# Fitting a nanobody to a HicB antitoxin

An arginine on a β-strand, long, flexible and positively charged, marks this site on the target, a HicB family antitoxin from a type II toxin-antitoxin system of Gallionellaceae.

Target sequence: MKTYDYAFRFTKEGDGWVITCRDLAEAISQAEAGEDRIEIAEGCLQAALESRIRDNEPLPIASKQRRGEVIISPPAATAAKGALYDAMREAGISKVELARKLGIDEKEVRRMLDAGHGTKLPRIAEAVEALGRHLHIALA

Starting nanobody (VHH), 116 residues: EVQLVESGGGLVQAGGSLRLSCAASGSIGSIEYMGWYRQAPGKQRVVVASILSSGSTYYSNSVKGRFTISRDNAKNTVYLQMNSLKPEDTAVYYCWLDTSDFTFYWGQGTQVTVSS

Backbone model:
């Protein structure tokens, strides 16, 4: 079972924080004094995952949390799109092939994966199930 | 005490190349994360490139395809090979590294100037 939560490091720097993730080289950011460093890490993670999906790059399996790290979750929509993306990569299925399986336009499949489009969760879950996988939702 | 020593900056003509290096001296633990950022006059600091202990790399879009980051773990050194340099690459380049025990180090910076 794959999740889209990643362990982040928060290293104090002056009055602020340096934010990094061992699994995602591009996930580096800073929080100044008074800024919400968890919220900034969430945005940092979101941006990294969305960029990898756009650029057809692997979403790594998250490393186990080490002492001192904090688990960060992306927005639920980003995680759902990540799951669809991973299901497609695992199956070796193109956007055209998925569109055929779903009986829809390839443009709709592109929108499902596009960070700029608000695709509804049942739609993404249907696509994931068409690929022989299941989208599980948990409350932490 | 750990110190980061940057070298390799200088003046170069557009289209040229430079190789930056940053060596960590002193007693240092395992290095998880190394990288470079730059700051041009009057601009914000921006991440240029980074490399994880796994060898996984990141490049900002402005340098992707032109710059290559690498590390030599035996020497605790990170390198930045900068090819096809442009005037907009002119900046102070800073190295940084993060250790497994949550200690973050910054270099003093080295000036890179690219003339047209």
């Amino acid at each position: 079972m794959k999740t889209y939560d990643y362990a982040f490091r928060f290293t104090k720097e002056g009055d602020g924080w340096v934010i990094t993730c061992r699994d995602l080289a591009e996930a580096i950011s800073q929080a100044e004094a008074g800024e919400d460093r968890i919220e900034i890490a969430e945005g940092c993670l979101q941006a990294a995952l969305e960029s990898r999906i756009r650029d057809n790059e692997p979403l790594p399996i998250a490393s186990k949390q080490r002492r001192g790290e904090v688990i960060i979750s992306p927005p639920a929509a980003t995680a759902a799109k990540g799951a669809l993306y991973d299901a497609m990569r695992e199956a070796g299925i193109s956007k055209v092939e998925l569109a055929r399986k779903l009986g829809i336009d390839e443009k709709e499949v592109r929108r499902m994966l596009d960070a700029g489009h608000g695709t509804k969760l049942p739609r993404i879950a249907e696509a994931v199930e068409a690929l022989g996988r299941h989208l599980h939702i948990a409350l932490a | 005490e750990v110190q980061l020593v940057e070298s390799g900056g200088g003046l170069v003509q557009a289209g040229g190349s430079l190789r930056l290096s940053c060596a960590a001296s002193g007693s240092i633990g395992s290095i998880e994360y190394m990288g470079w950022y730059r700051q041009a006059p009057g601009k914000q600091r921006v991440v240029v490139a980074s490399i994880l202990s796994s060898g996984s790399t990141y490049y900002s879009n402005s340098v992707k395809g032109r710059f290559t980051i690498s590390r030599d773990n035996a020497k605790n050194t990170v390198y930045l090979q900068m090819n096809s340099l442009k005037p907009e690459d002119t900046a102070v380049y800073y190295c940084w590294l993060d250790t497994s025990d949550f200690t973050f180090y910054w270099g003093q910076g080295t000036q890179v100037t690219v003339s047209s």

All structures and binding outcomes here are computed, not measured. Numbering runs sequentially along each chain rather than by an antibody scheme, and residues belong to the binder unless marked as the target's. Each round mutates the parent, the best design so far. The starting design has no reliable placement on the target.

## Round 1: S to Y at position 100

Problem: Does the Y100 variant lose or gain predicted affinity relative to the parent?

Solution: It loses predicted affinity. A small CDR3 side chain becomes a large aromatic one, but neither design docks convincingly, so contacts cannot explain the loss. The parent stays.

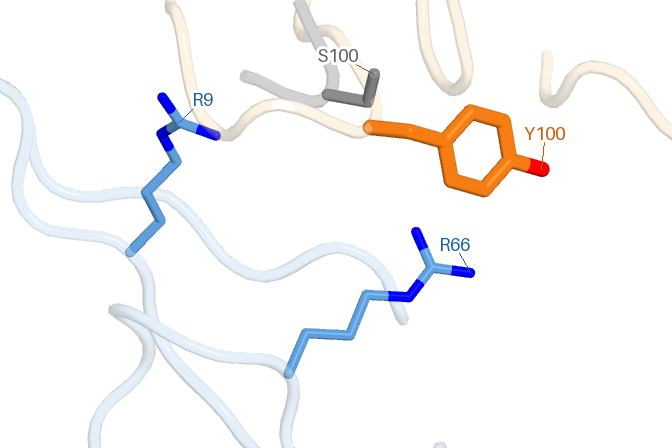
S to Y at position 100 beside target R9 and R66, with the old side chain gray, the new one orange and target residues blue. The close-ups each come from a single predicted structure, whose polar contacts are dashed; only those that persist from model to model count as bonds in the text.

## Round 2: S to T at position 50, T to G at position 103

Problem: Which way does predicted affinity move with T50 and G103?

Solution: Downward, so the pair is dropped. CDR2 gains a methyl group and CDR3 loses a side chain. Placement remains uncertain, leaving no contacts to interpret.

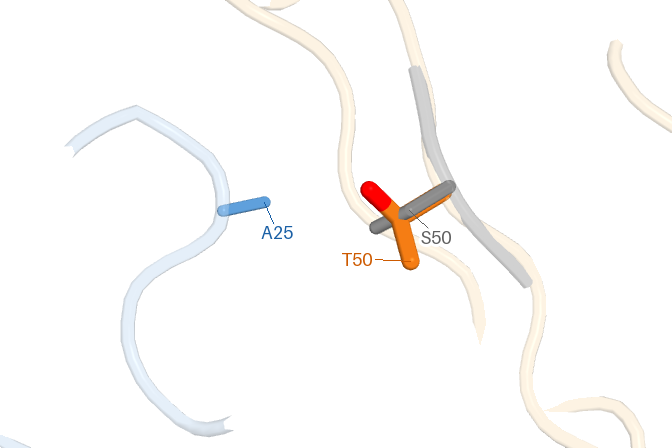
S to T at position 50 near target A25, with the old binder laid onto the new pose.

## Round 3: S to T at position 50, D to V at position 98

Problem: Is the variant with T50 and V98 a predicted improvement in binding?

Solution: No, it is a step backward, and the parent stands. V98 replaces a CDR3 charge with a hydrophobic branch, but without a dependable pose the cause is unclear.

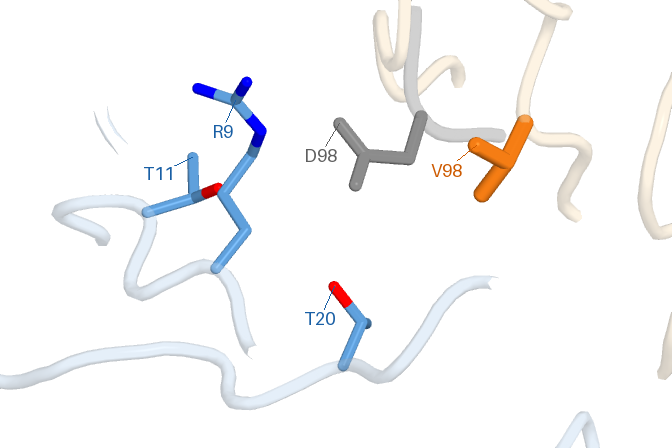
D to V at position 98 with target R9, T11 and T20.

## Round 4: F to Q at position 102, T to G at position 103

Problem: Could you say whether Q102 and G103 bring a loss or a gain in modelled affinity?

Solution: A loss, and the pair is set aside. CDR3 becomes less hydrophobic and probably more flexible, yet still no settled interface offers an explanation.

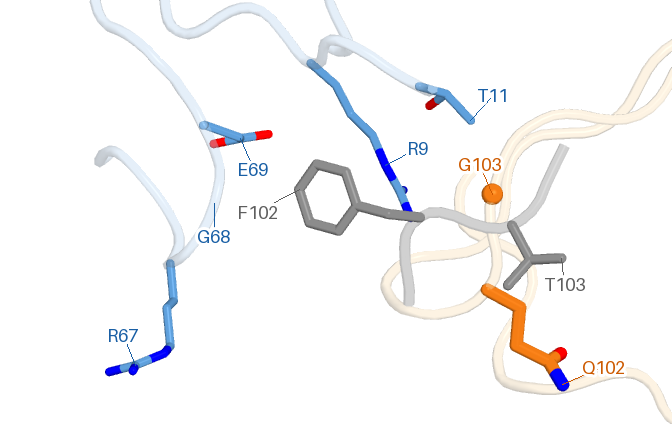
F to Q at position 102 and T to G at position 103 with target R9, T11 and R67 through E69.

## Round 5: E to D at position 32, Y to N at position 33, T to N at position 99

Problem: In which direction do D32, N33 and N99 move predicted affinity?

Solution: Upward, making this the new parent. A credible pose appears. In CDR1, D32 forms salt bridges with target R9 and R66 and rests against target R22, while N33 hydrogen-bonds to the backbone of target C21. In CDR3, N99 makes a backbone hydrogen bond to target R9.

A short acid suits this arginine cluster, and a compact amide may approach the target backbone more easily than tyrosine. The mutations arrive together, so none earns sole credit.

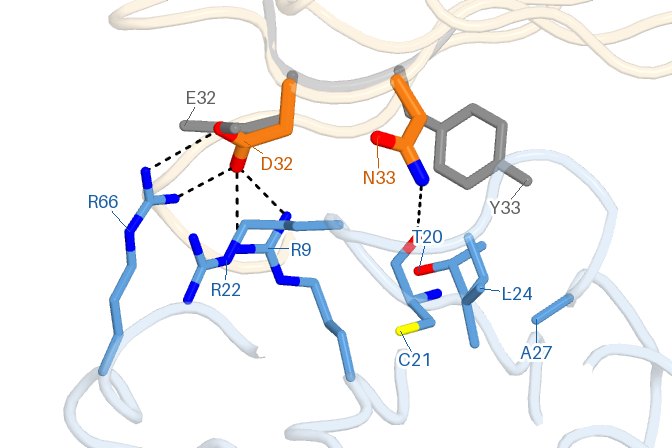
Y to N at position 33 and E to D at position 32 with target R9, C21, R22 and R66.

## Round 6: D to H at position 32, N to Q at position 33, L to I at position 52, Y to F at position 58

Problem: Do H32, Q33, I52 and F58 improve on the parent's predicted binding?

Solution: No, they are a large step backward and are discarded. The pose becomes uncertain. H32 removes the charge that pairs with the target arginines, and Q33 lengthens a backbone-binding amide. In the parent, L52 lies along target R22 through A25, and Y58 against target A25 and E26. Losing the acid is a plausible cause, though any of the four may contribute.

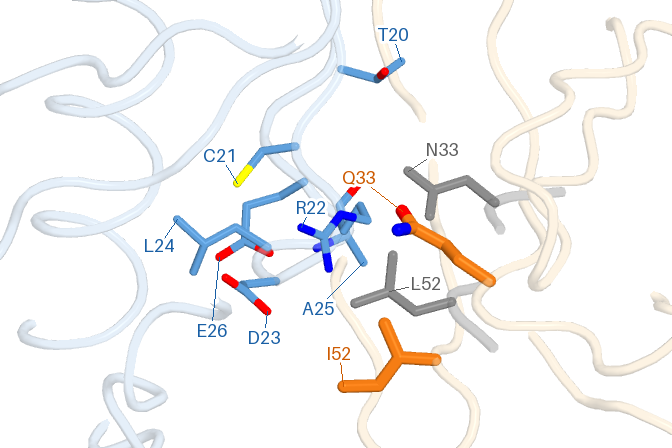
L to I at position 52 and N to Q at position 33 along target T20 through E26.

## Round 7: S to F at position 50, Y to W at position 58

Problem: Is the variant with F50 and W58 expected to lose or gain affinity?

Solution: It is expected to lose heavily, so the parent remains. S50 hydrogen-bonds to the backbone of target A25, and Y58 leans on the same loop. The variant has no trustworthy pose, perhaps because larger rings crowd this close approach.

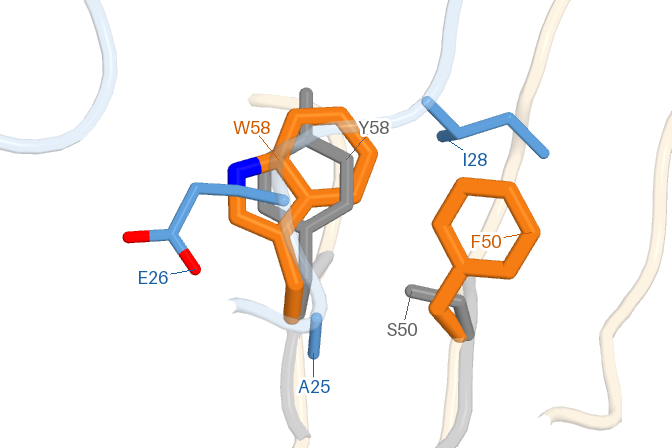
Y to W at position 58 and S to F at position 50, laid onto the parent's pose near target A25, E26 and I28.

## Round 8: F to Y at position 104

Problem: Where does computed affinity go with Y104?

Solution: Downward, and F104 is retained. Its ring sits against T11 and V18 on the target's strands, whereas the tyrosine variant cannot be placed reliably. The added hydroxyl may be hard to accommodate on this largely nonpolar patch.

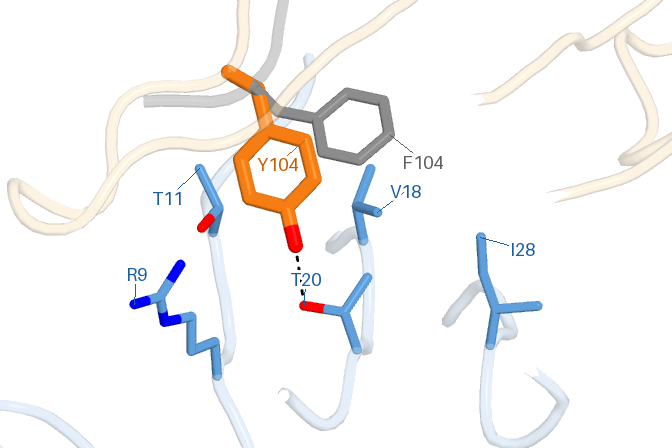
F to Y at position 104 with target T11, V18, T20 and I28.

## Round 9: F to Q at position 102

Problem: Is the Q102 variant predicted to bind better than the parent?

Solution: Yes, an improvement, and it is carried forward. F102 contacts target R9, G68 and E69. Q102 keeps the first two and hydrogen-bonds to the backbone of target R67, while D98 gains packing against target T20. An amide probably suits these polar surroundings better than a phenyl ring. Round 4 includes the same mutation, but with G103 and on a different parent.

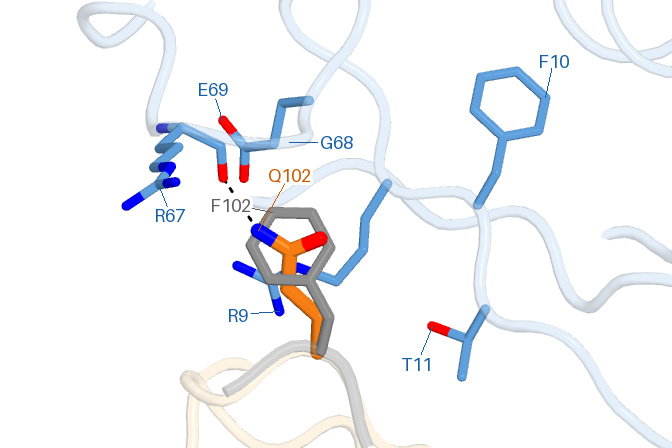
F to Q at position 102 with target R9 and R67 through E69.

## Round 10: D to E at position 32, N to L at position 33, T to R at position 103

Problem: Is predicted affinity lost or gained with E32, L33 and R103?

Solution: Much is lost, and the parent is kept. No clear pose survives. E32 keeps the charge but lengthens its reach, and leucine cannot make the side-chain hydrogen bond to target C21. T103 only grazes target T11, so arginine adds bulk and charge at a light contact. Their separate effects are unresolved.

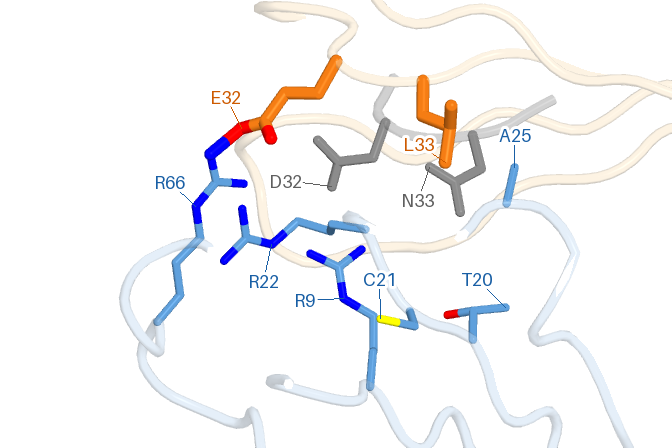
D to E at position 32 and N to L at position 33 with target R9, C21, R22 and R66.

## Round 11: L to I at position 52, S to K at position 56, S to G at position 100, Q to R at position 102

Problem: Which way do I52, K56, G100 and R102 shift modelled affinity?

Solution: Sharply downward, so the set is rejected. The binder loses its defined placement. In the parent, L52 covers the target loop, S56 brushes target A25, S100 brushes target R9 and R66, and Q102 bonds to the backbone of target R67. New positive charge near the target arginines may be repelled, although no mutation is isolated.

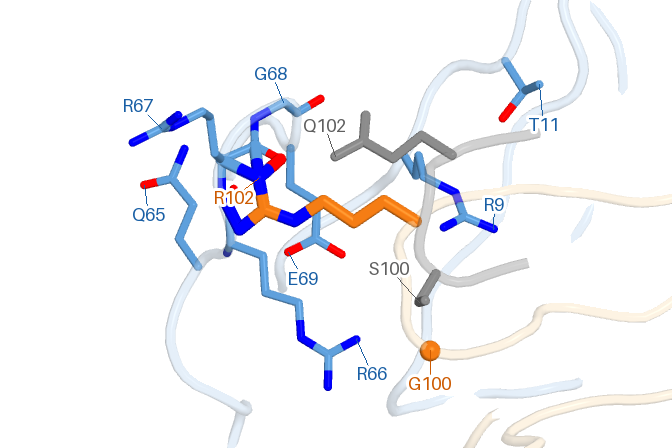
Q to R at position 102 and S to G at position 100 with target R9, R66 and R67.

## Round 12: S to T at position 50, L to I at position 52

Problem: Are T50 and I52 an improvement for predicted binding?

Solution: Yes, and both join the parent. T50 trades serine's hydrogen bond for packing against target A25. I52 keeps target D23 and A25 but releases target R22 and L24. Q102 also loses its packing with target G68, and F104 with target T20 and I28.

These thinner contacts do not explain the gain, though β-branched side chains might steady CDR2. Both mutations appear in earlier losing combinations, so a rejected set need not condemn every member.

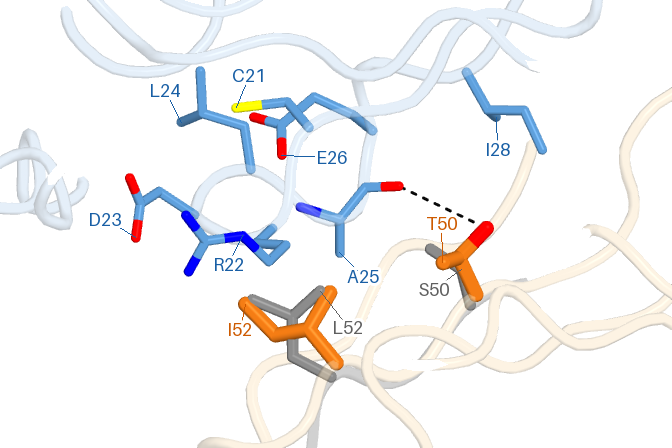
L to I at position 52 and S to T at position 50 beside target C21 through E26.

## Round 13: G to S at position 29, S to T at position 54, D to V at position 98, T to G at position 103

Problem: Does the variant with S29, T54, V98 and G103 lose or gain computed affinity?

Solution: It gains, and becomes the parent. Positions 29 and 54 make no lasting target contact before or after. V98 still rests on target T20 but gives up aspartate's hydrogen bond there, along with its packing and salt bridge to target R9. T103 skims target T11, while G103 skims target R9 and T11.

Elsewhere, R45 gains a hydrogen bond to target Q30, and S100 and F104 gain backbone hydrogen bonds to target R9 and T11, respectively. The D32 salt bridge and N99 hydrogen bond to target R9 disappear, as does the Q102 bond to target R67. CDR3 may settle better along the target strand, but the credit belongs to the set.

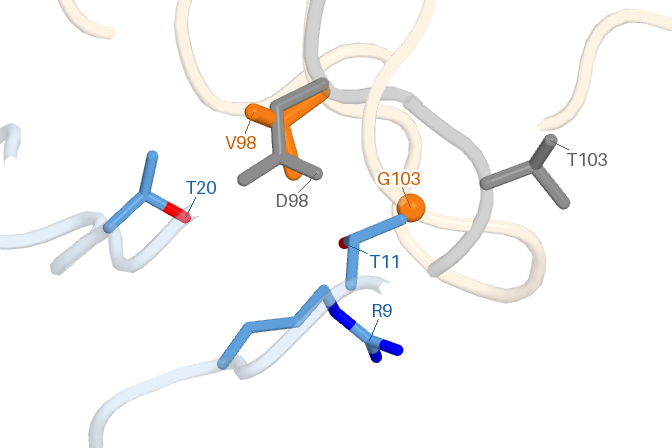
D to V at position 98 and T to G at position 103 with target R9, T11 and T20.

## Round 14: N to F at position 33

Problem: In which direction does predicted affinity move with F33?

Solution: Far downward, so N33 stays. Its amide bonds to the backbone of target C21, which a phenyl ring cannot do, and the variant's pose is unreliable. The missing bond, the added bulk or both are likely responsible.

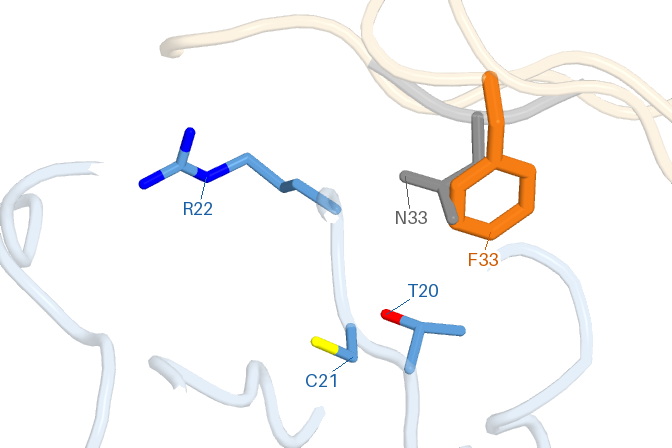
N to F at position 33 with target T20, C21 and R22.

## Round 15: T to W at position 57, S to Q at position 100, F to Y at position 104

Problem: Do W57, Q100 and Y104 improve modelled binding over the parent?

Solution: No, they are a large step backward and are not kept. W57 loses threonine's faint contact with target A25. Q100 loses the backbone bond to target R9 and merely grazes target R66. Y104 exchanges a backbone bond to target T11 and packing against target T11 and V18 for glancing contact with target T11 and T20. R45 also loses its bond to target Q30. Round 8 makes Y104 a suspect, though perhaps not the only cause.

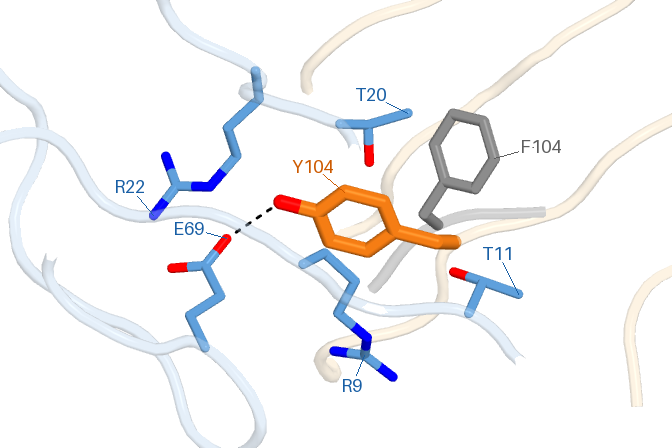
F to Y at position 104 near target R9, T11 and T20, with the old binder laid onto the new pose.

## What this target wants

The round 13 design is the best overall, with a confidently modelled interface and far better predicted binding than the start.

Final sequence: EVQLVESGGGLVQAGGSLRLSCAASGSISSIDNMGWYRQAPGKQRVVVATIISTGSTYYSNSVKGRFTISRDNAKNTVYLQMNSLKPEDTAVYYCWLVNSDQGFYWGQGTQVTVSS

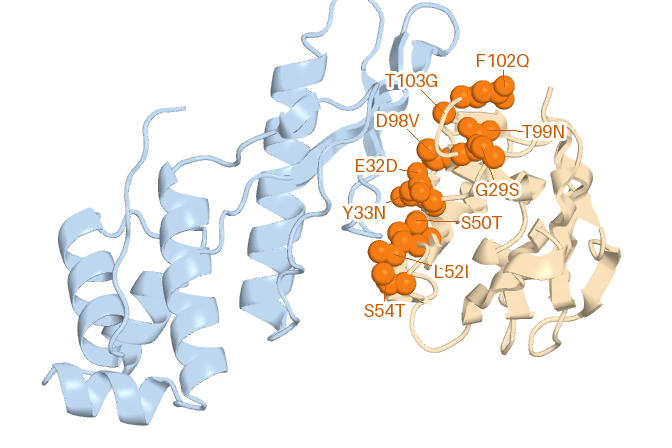
The final complex, with the target pale blue, the binder pale orange and side chains that differ from the start as orange spheres.

The predictions favor short polar side chains in CDR1: an acid, D32, against target R22 and R66, and an amide, N33, at the backbone of target C21. In CDR2, they favor compact, branched T50 and I52 with aromatic Y58 around target A25.

Across the target strands, they favor hydrophobic packing, with V98 on target T20, F104 on target T11 and V18, and Y37, V47 and W96 around target I28. Backbone bonds from S100 and F104 secure CDR3, while framework R45 and W106 engage target E13, and R45 also reaches target Q30. Glutamine is preferred to phenylalanine at position 102.

They disfavor phenylalanine at position 33 and tyrosine at position 104. Less certainly, they also argue against removing the acid at position 32, enlarging positions 50, 58 or 100, and placing positive charge near the target's arginines.